Mutations in a 64-residue minibinder against a phage virion morphogenesis protein

The starting design was a 64-residue minibinder that laid one strand along a strand of its target, a phage virion morphogenesis protein (possibly a single domain of it), with a loop and two helices covering the neighboring surface. All structures and binding outcomes described here were computed, and none came from an experiment.

Target sequence: MRMTTTLSGDFPELQKKLAGLSGINRSALMKDVAEGLRSTTMDRFRSRKSPEGKPWPVSLREQEGQGITLTQTTRLKQSIRAIADSTGAAVGTNTIYAATHQYGDERTIRAKKAKYLRFRYKGVWVTAKRVTIHIPARPFLGISDEDLQEIRSEVEYAVRRA

Starting design: QDFDRLRRNFQWFLFIPTPLLSYLLTGDEEAAEAAWREIRRRYPPVARRFYAEQLERFRRLARR

Predicted structure:
Amino acid sequence: MRMTTTLSGDFPELQKKLAGLSGINRSALMKDVAEGLRSTTMDRFRSRKSPEGKPWPVSLREQEGQGITLTQTTRLKQSIRAIADSTGAAVGTNTIYAATHQYGDERTIRAKKAKYLRFRYKGVWVTAKRVTIHIPARPFLGISDEDLQEIRSEVEYAVRRA
Amino acid sequence: QDFDRLRRNFQWFLFIPTPLLSYLLTGDEEAAEAAWREIRRRYPPVARRFYAEQLERFRRLARR
């Protein structure tokens, strides 16, 4: 037991909020939370900004086939799903490169044995024994300050109607 | 039941456990601990920094 029952002043208001959360259809609330987060996640692919509002790095055309392509980014956007039940809400994707899109990556590819790699870099063909690929972070999942304010508003609205 | 099954199909996801909403509304630190336990139970260690950042944002908003 950890309920603080000695509060004065707005005791009826506090009691309403506690009872409202207990009396709310939590599954319906969490579904609304999940769909709202999915919506803002989808918007980040359109605006090309992180949850913090920072622009995603511009893709270099010369890195074709060595990073996350525009087609892969579109497929990732189209794979975003929302799920919810009374225990929680989730927004996610089954796309295997999602974490790389979110955080970036750095990989070194080496030519096997005495052979070499041939690839395009900044508009020219290059040969090398190895190449290091830098994939910049393009974050799409996260809770922005605006998301938090919307979630708070949704919870407060649900409590007032309970 | 269906939530955990559907969640396991995700390669990457954001999870908001219901106790986190209780924390946001009331400031109840037990709700924050419960939310953190649910996150730790469902997420690999590599995602811990991501969720620590999200939890800190919730705390700032709850304090106003």

The backbone of binder Gln11, Trp12, Leu14 and Ile16 paired with that of target Thr93, Val91 and Ala89. The binder's N-terminal loop lay over target Ile83, its first helix met target Leu29, Met30 and Val155, and its third helix ran past target Tyr103, Ile143 and Leu148.

The first mutant, L24D, replaced a first-helix leucine that rested against target Ile151 and Arg152. It was predicted to underperform the starting design in binding. The aspartate only grazed target Gln15, and binder Phe3 lost part of its packing. A short, charged side chain was probably a poor match for the nonpolar surface the leucine had covered.

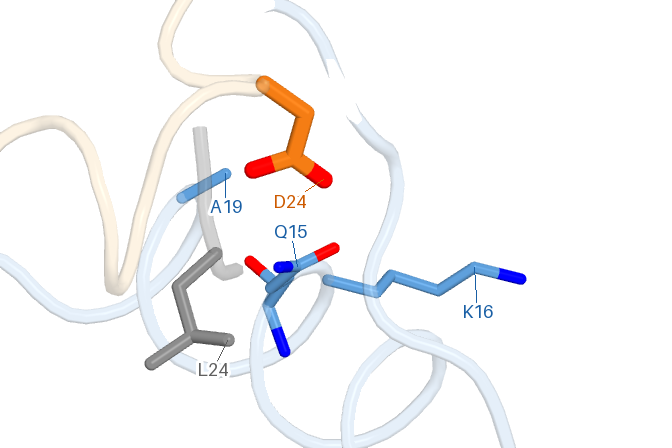
L24D with target Gln15, Lys16 and Ala19, the old binder laid onto the new pose; the old side chain is gray, the new one orange and target residues blue. In every panel, a dashed line is a polar contact in that particular model; the description keeps to bonds found in a majority of the models.

Q54R changed a third-helix glutamine that hydrogen-bonded to the backbone of target Ile143. The predicted effect was weaker binding. Arginine kept that bond and added a salt bridge to target Glu52, but binder Arg57 stopped packing against Glu52. The neighboring arginines may have competed for one acidic partner.

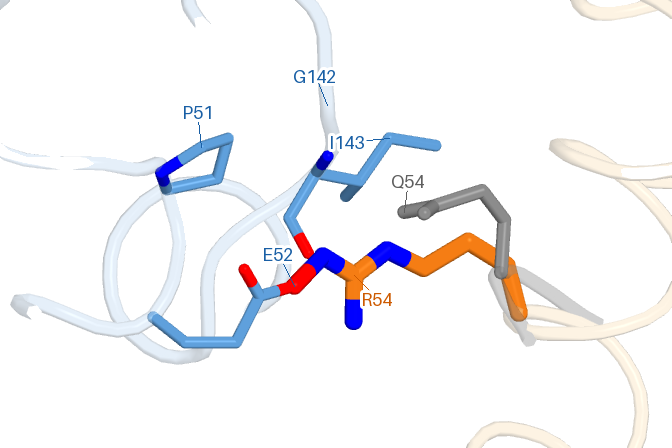
Q54R with target Pro51, Glu52, Gly142 and Ile143.

Q11P altered the start of the binder's strand, where glutamine paired with the backbone of target Thr93 and lay against Asn94, Thr95 and Ile96. Bearing this mutation, the binder was expected to bind less strongly. Proline made no lasting target contact, and the adjacent binder Phe10 lost much of its packing. With no amide hydrogen and a constrained backbone, proline probably disrupted the strand pairing.

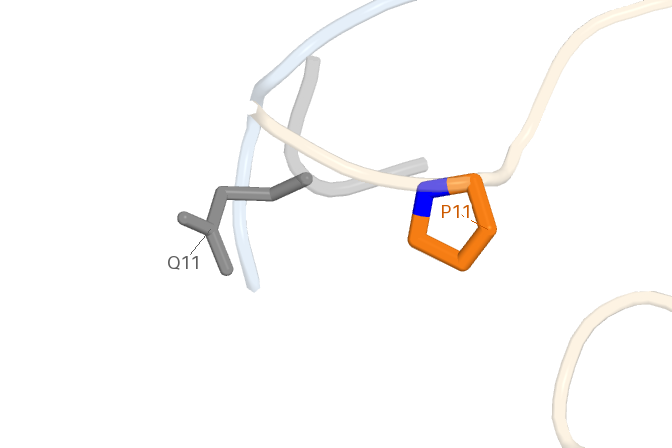
Q11P with the old binder laid onto the new pose and no target residue near enough to draw.

F50L replaced a third-helix phenylalanine that touched target Tyr103 and Leu141. Against the starting design, the computed outcome was a loss. Leucine reached only Leu141, suggesting that the larger aromatic ring was useful for spanning both target residues.

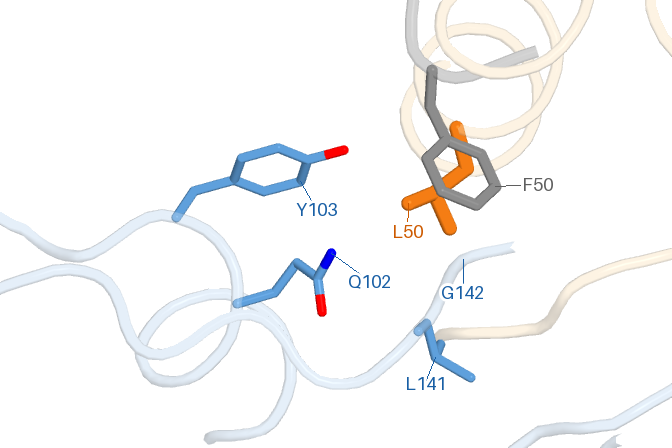
F50L with target Gln102, Tyr103, Leu141 and Gly142.

F3I changed a loop residue that covered target Ile83 to Asp85 and Gly88 to Ala90. It improved predicted binding, and this mutant became the best design so far. Isoleucine kept those contacts except Ala84, and its backbone gained a hydrogen bond to target Asp85. The smaller hydrophobic side chain may have let the loop settle closer to the target's strands.

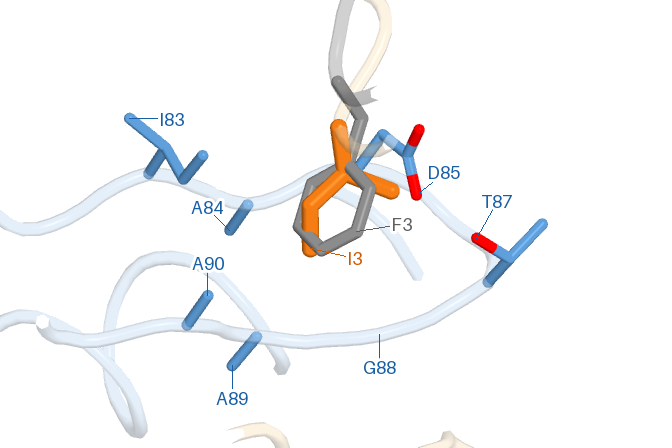
F3I with target Ile83 to Asp85 and Thr87 to Ala90.

L21Y+S22M+L24V was made in the first helix of the F3I design. Binder Leu21 had touched target Leu29, Met30 and Val155, while binder Ser22 and Leu24 had touched target Ala19 and Arg152, respectively. What the combination did to modelled binding was weaken it greatly. The binder could not be placed reliably, so its new contacts were unknown. Crowding by the tyrosine was one possibility, but no single mutation could be blamed.

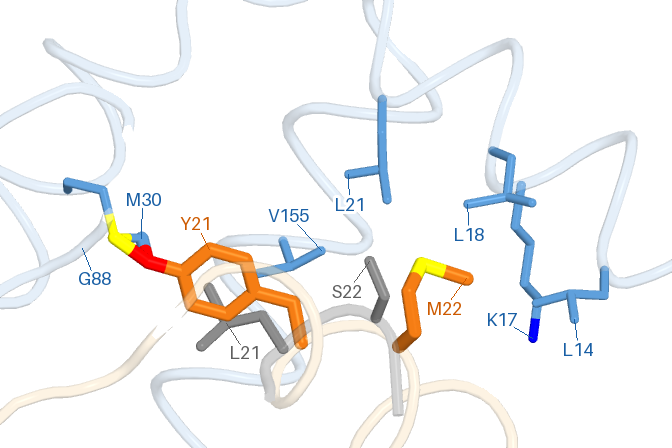
L21Y and S22M with target Leu14, Lys17, Leu18, Leu21, Met30, Gly88 and Val155.

S22T added a methyl group to the serine beside target Ala19. This mutant's predicted binding fell short of the best design so far. Threonine touched target Leu21 instead, while binder Leu14 and Leu24 lost their packing on target Gly142 and Arg152, respectively. A branched side chain may have nudged the helix out of position.

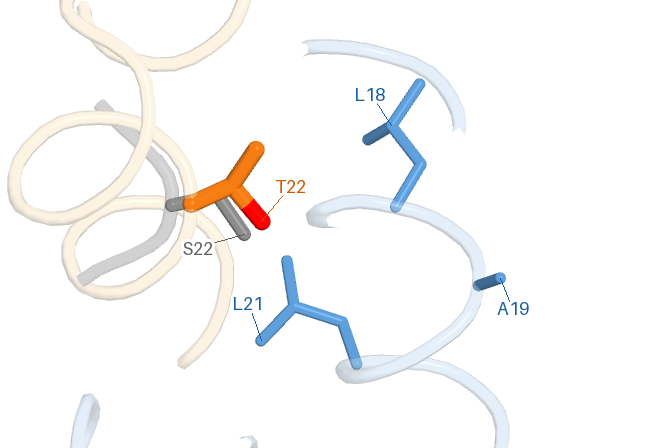
S22T with target Leu18, Ala19 and Leu21.

Q54N shortened the glutamine that now lay against target Gly142 as well as bonding to the Ile143 backbone. The expected effect was much weaker binding. Asparagine lost the hydrogen bond and scarcely reached target Ile143. Because both side chains end in an amide, the result suggested that reach mattered here.

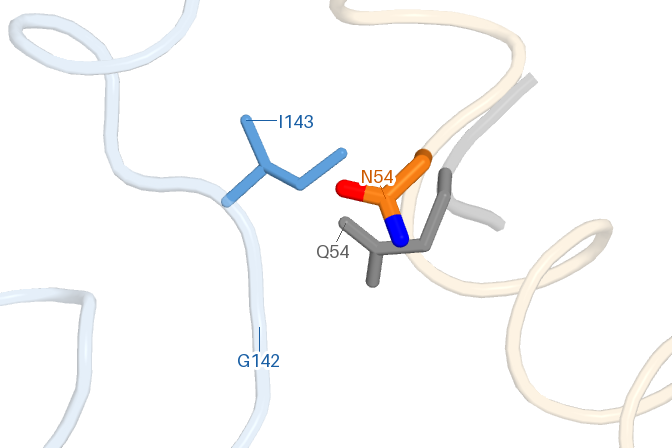
Q54N with target Gly142 and Ile143.

F15V replaced a strand phenylalanine that sat over target Gly88. With this mutation, the binder was predicted to bind far less strongly. Valine only brushed target Ala89 and Ala90, and binder Phe10 and Gln11 also lost packing. Glycine leaves a flat stretch of exposed backbone, which a broad ring probably covered better than a short, branched side chain.

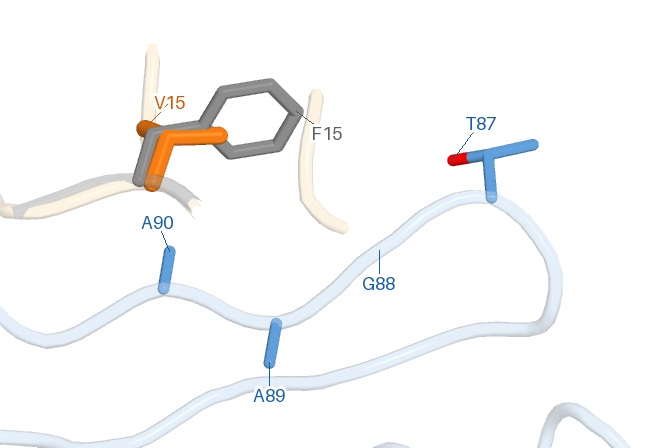
F15V with target Thr87, Gly88, Ala89 and Ala90.

Q54F put an aromatic ring in place of the glutamine contacting target Gly142 and Ile143. Relative to the best design so far, the computed outcome was a large loss. The ring leaned on target Ile143 without a hydrogen bond, and binder Phe58 lost its own contact there. Arginine, which kept the bond, had cost less than asparagine or phenylalanine, so the bond was probably an important part of this position's contribution.

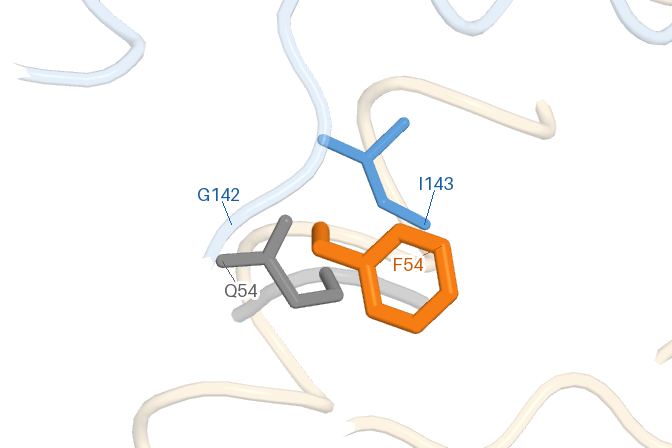
Q54F with target Gly142 and Ile143.

W12F+L14H+F58E changed the strand and third helix together. The tryptophan had touched target Ala98, Ala99, Tyr103 and Leu141, the leucine Gly142 and Ile143, and the phenylalanine Ile143 and Leu148. The combination weakened predicted binding. Both strand positions kept their backbone bonds and packing, but binder Glu58 reached only target Leu148, and binder Gln54 lost its hydrogen bond. Polar groups around the nonpolar side chain of target Ile143 may have been costly, although the mutations were not tested separately.

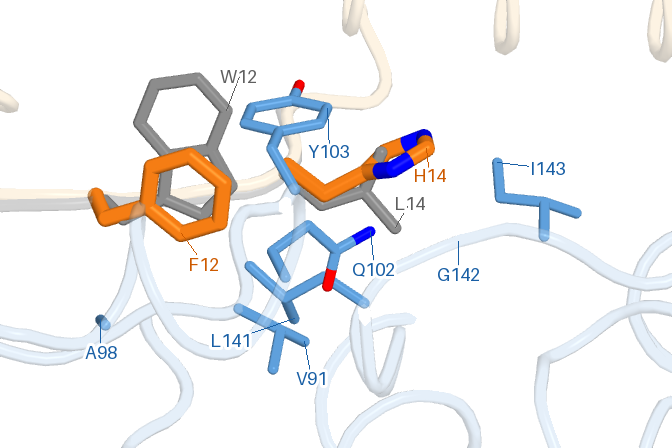
W12F and L14H with target Val91, Ala98, Gln102, Tyr103 and Leu141 to Ile143.

In Q1M+F10L+L25V, the original glutamine had touched target Ile83, the loop phenylalanine target Arg81, Ile83, Gly92 and Thr93, and the first-helix leucine target Leu18, Val155 and Glu156. The mutant was predicted to underperform the best design so far. Methionine found no stable partner, the new leucine kept only Gly92 and Thr93, and valine kept only Val155. Each site covered less of the target, so any of them could have contributed.

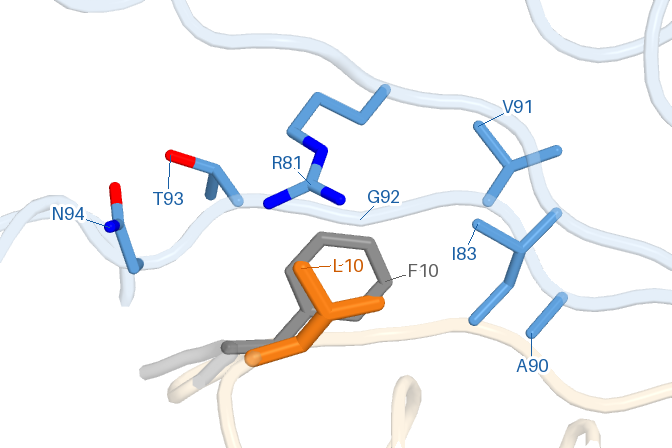
F10L with target Arg81, Ile83 and Ala90 to Asn94.

F10Y added a hydroxyl to the same loop ring, which lay across target Arg81, Ile83, Gly92 and Thr93. The modelled effect was weaker binding. Tyrosine traded target Ile83 for Asn94, and binder Gln11 came away from target Asn94 and Thr95. Accommodating the polar tip may have drawn the ring off its hydrophobic partner.

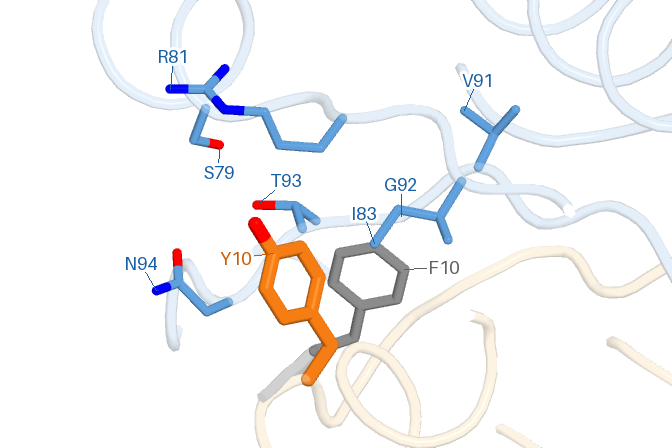
F10Y with target Ser79, Arg81, Ile83 and Val91 to Asn94.

Q11G+T18E+L61F involved three separate sites. The strand glutamine had contacted target Thr93 to Ile96, the first-helix threonine had hydrogen-bonded to the backbone of target Ser86 to Gly88, and the third-helix leucine had touched target Leu148. Bearing these mutations, the binder was predicted to bind more strongly, and all three were carried forward with F3I. Glycine gave up the side-chain packing but kept the backbone pairing with target Thr93. Glutamate retained a backbone bond to target Thr87 and formed a salt bridge with Arg26, while phenylalanine spread over target Leu148, Gln149 and Arg152. The charge pair and the broader packing were both plausible sources of the gain, but neither was isolated.

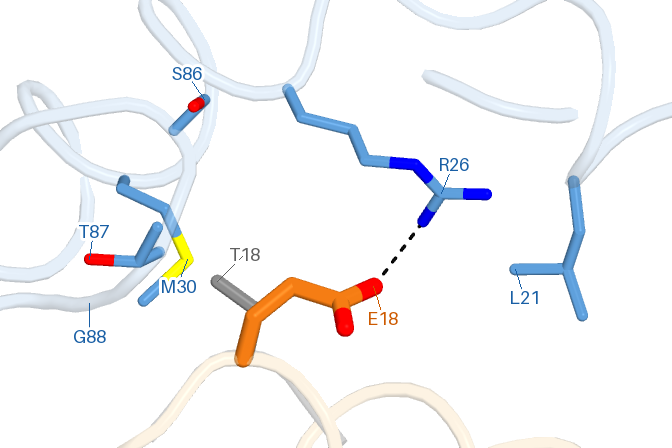
T18E with target Leu21, Arg26, Met30 and Ser86 to Gly88.

A47M enlarged an alanine in the loop before the third helix, which had no persistent contact with the target. What it did to predicted binding was strengthen it, making this mutant the best design so far. Methionine likewise stayed off the target, so its own contacts did not explain the gain. New packing of binder Leu14, Leu25 and Arg57 on target Ile143, Glu156 and Pro51, respectively, hinted at an indirect effect through the binder's fold.

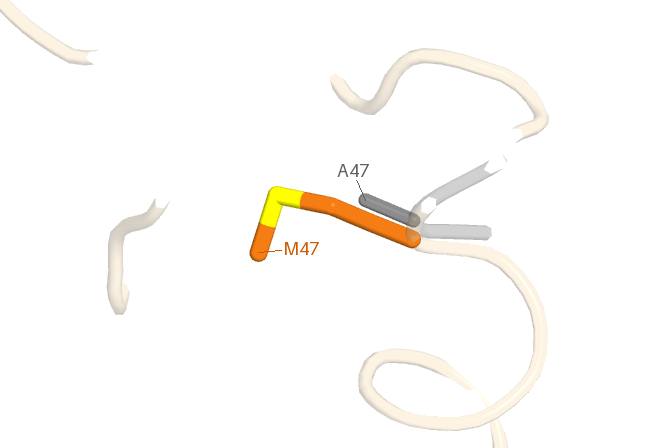
A47M, with no target residue near enough to draw.

D2T+W12F+S22T replaced a loop aspartate near the like-charged target Asp85, the tryptophan against target Ala98, Ala99, Gln102 and Tyr103, and the serine that now grazed target Leu21. The mutant's computed binding trailed the best design so far. Both threonines made only glancing contacts. Phenylalanine kept the strand pairing and exchanged target Ala99 for Phe140 and Leu141, while binder Asn9 lost its hold on target Ile83 and Asn94. Any relief of charge repulsion was apparently outweighed. S22T had been unfavorable alone in an earlier design, but its share here was unknown.

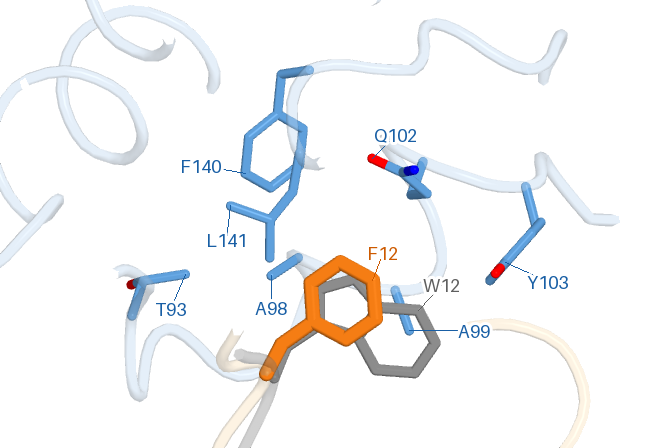
W12F with target Thr93, Ala98, Ala99, Gln102, Tyr103, Phe140 and Leu141.

F10W enlarged the loop ring, which by then covered target Arg81, Ile83 and Ala90 to Thr93. Compared with the best design so far, the predicted outcome was a loss. Tryptophan gained target Asn94 but left Ala90 and Val91, and the backbone bonds from binder Asn9 and Gly11 to target Asn94 disappeared. Together with the tyrosine and leucine mutants, this suggested a site closely matched to the shape of phenylalanine.

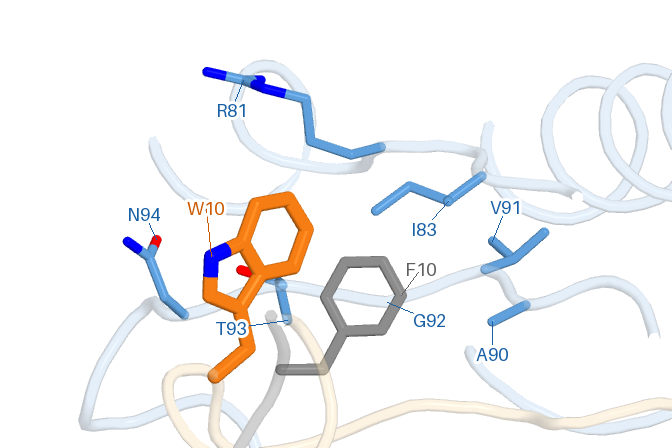
F10W with target Arg81, Ile83 and Ala90 to Asn94.

The best design overall was F3I+Q11G+T18E+A47M+L61F. It was predicted to bind far better than the starting design, and its interface was modelled with confidence.

Final design: QDIDRLRRNFGWFLFIPEPLLSYLLTGDEEAAEAAWREIRRRYPPVMRRFYAEQLERFRRFARR

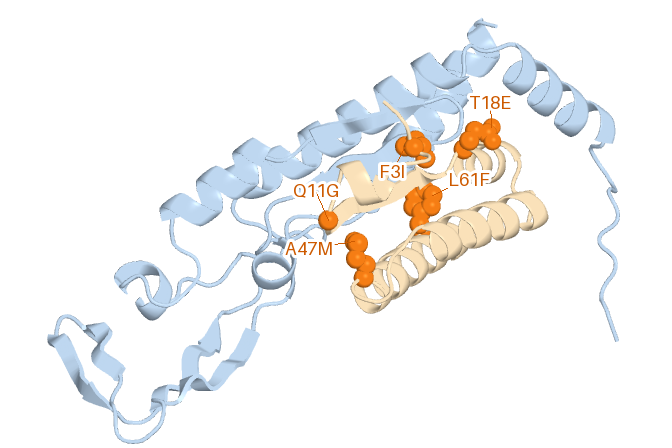
The whole final complex, with the target pale blue, the binder pale orange and the side chains that differ from the start shown as orange spheres.

Overall, the predictions favored a binder whose strand, at positions 11 to 16, paired with the backbone of target Ala89, Val91 and Thr93 and was flanked by well-fitted hydrophobic side chains. These included isoleucine at binder position 3 and phenylalanine at 10 around target Ile83, phenylalanine at 15 over target Gly88, and phenylalanine at 50 across target Tyr103 and Leu141. Leucine was preferred at binder position 24, against the target's C-terminal helix. Binder Trp12, Leu14, Leu21, Leu25 and Phe58 supplied further nonpolar packing, though they were varied only in combinations. The clearest polar preference was glutamine at position 54, long enough to bond to the backbone of target Ile143. Binder Glu18 facing target Arg26 and binder Phe61 near target Leu148 were favored as a set with Gly11, and methionine at 47 was favored without steady target contact.

The predictions argued against proline at the start of the strand, acidic side chains on the hydrophobic patches, smaller replacements for the rings at 15 and 50, larger or more polar rings at 10, threonine at 22, and shorter, aromatic or positively charged replacements at 54. An added contact was no assurance of a predicted gain when it displaced a neighbor's packing or a hydrogen bond to the target's backbone.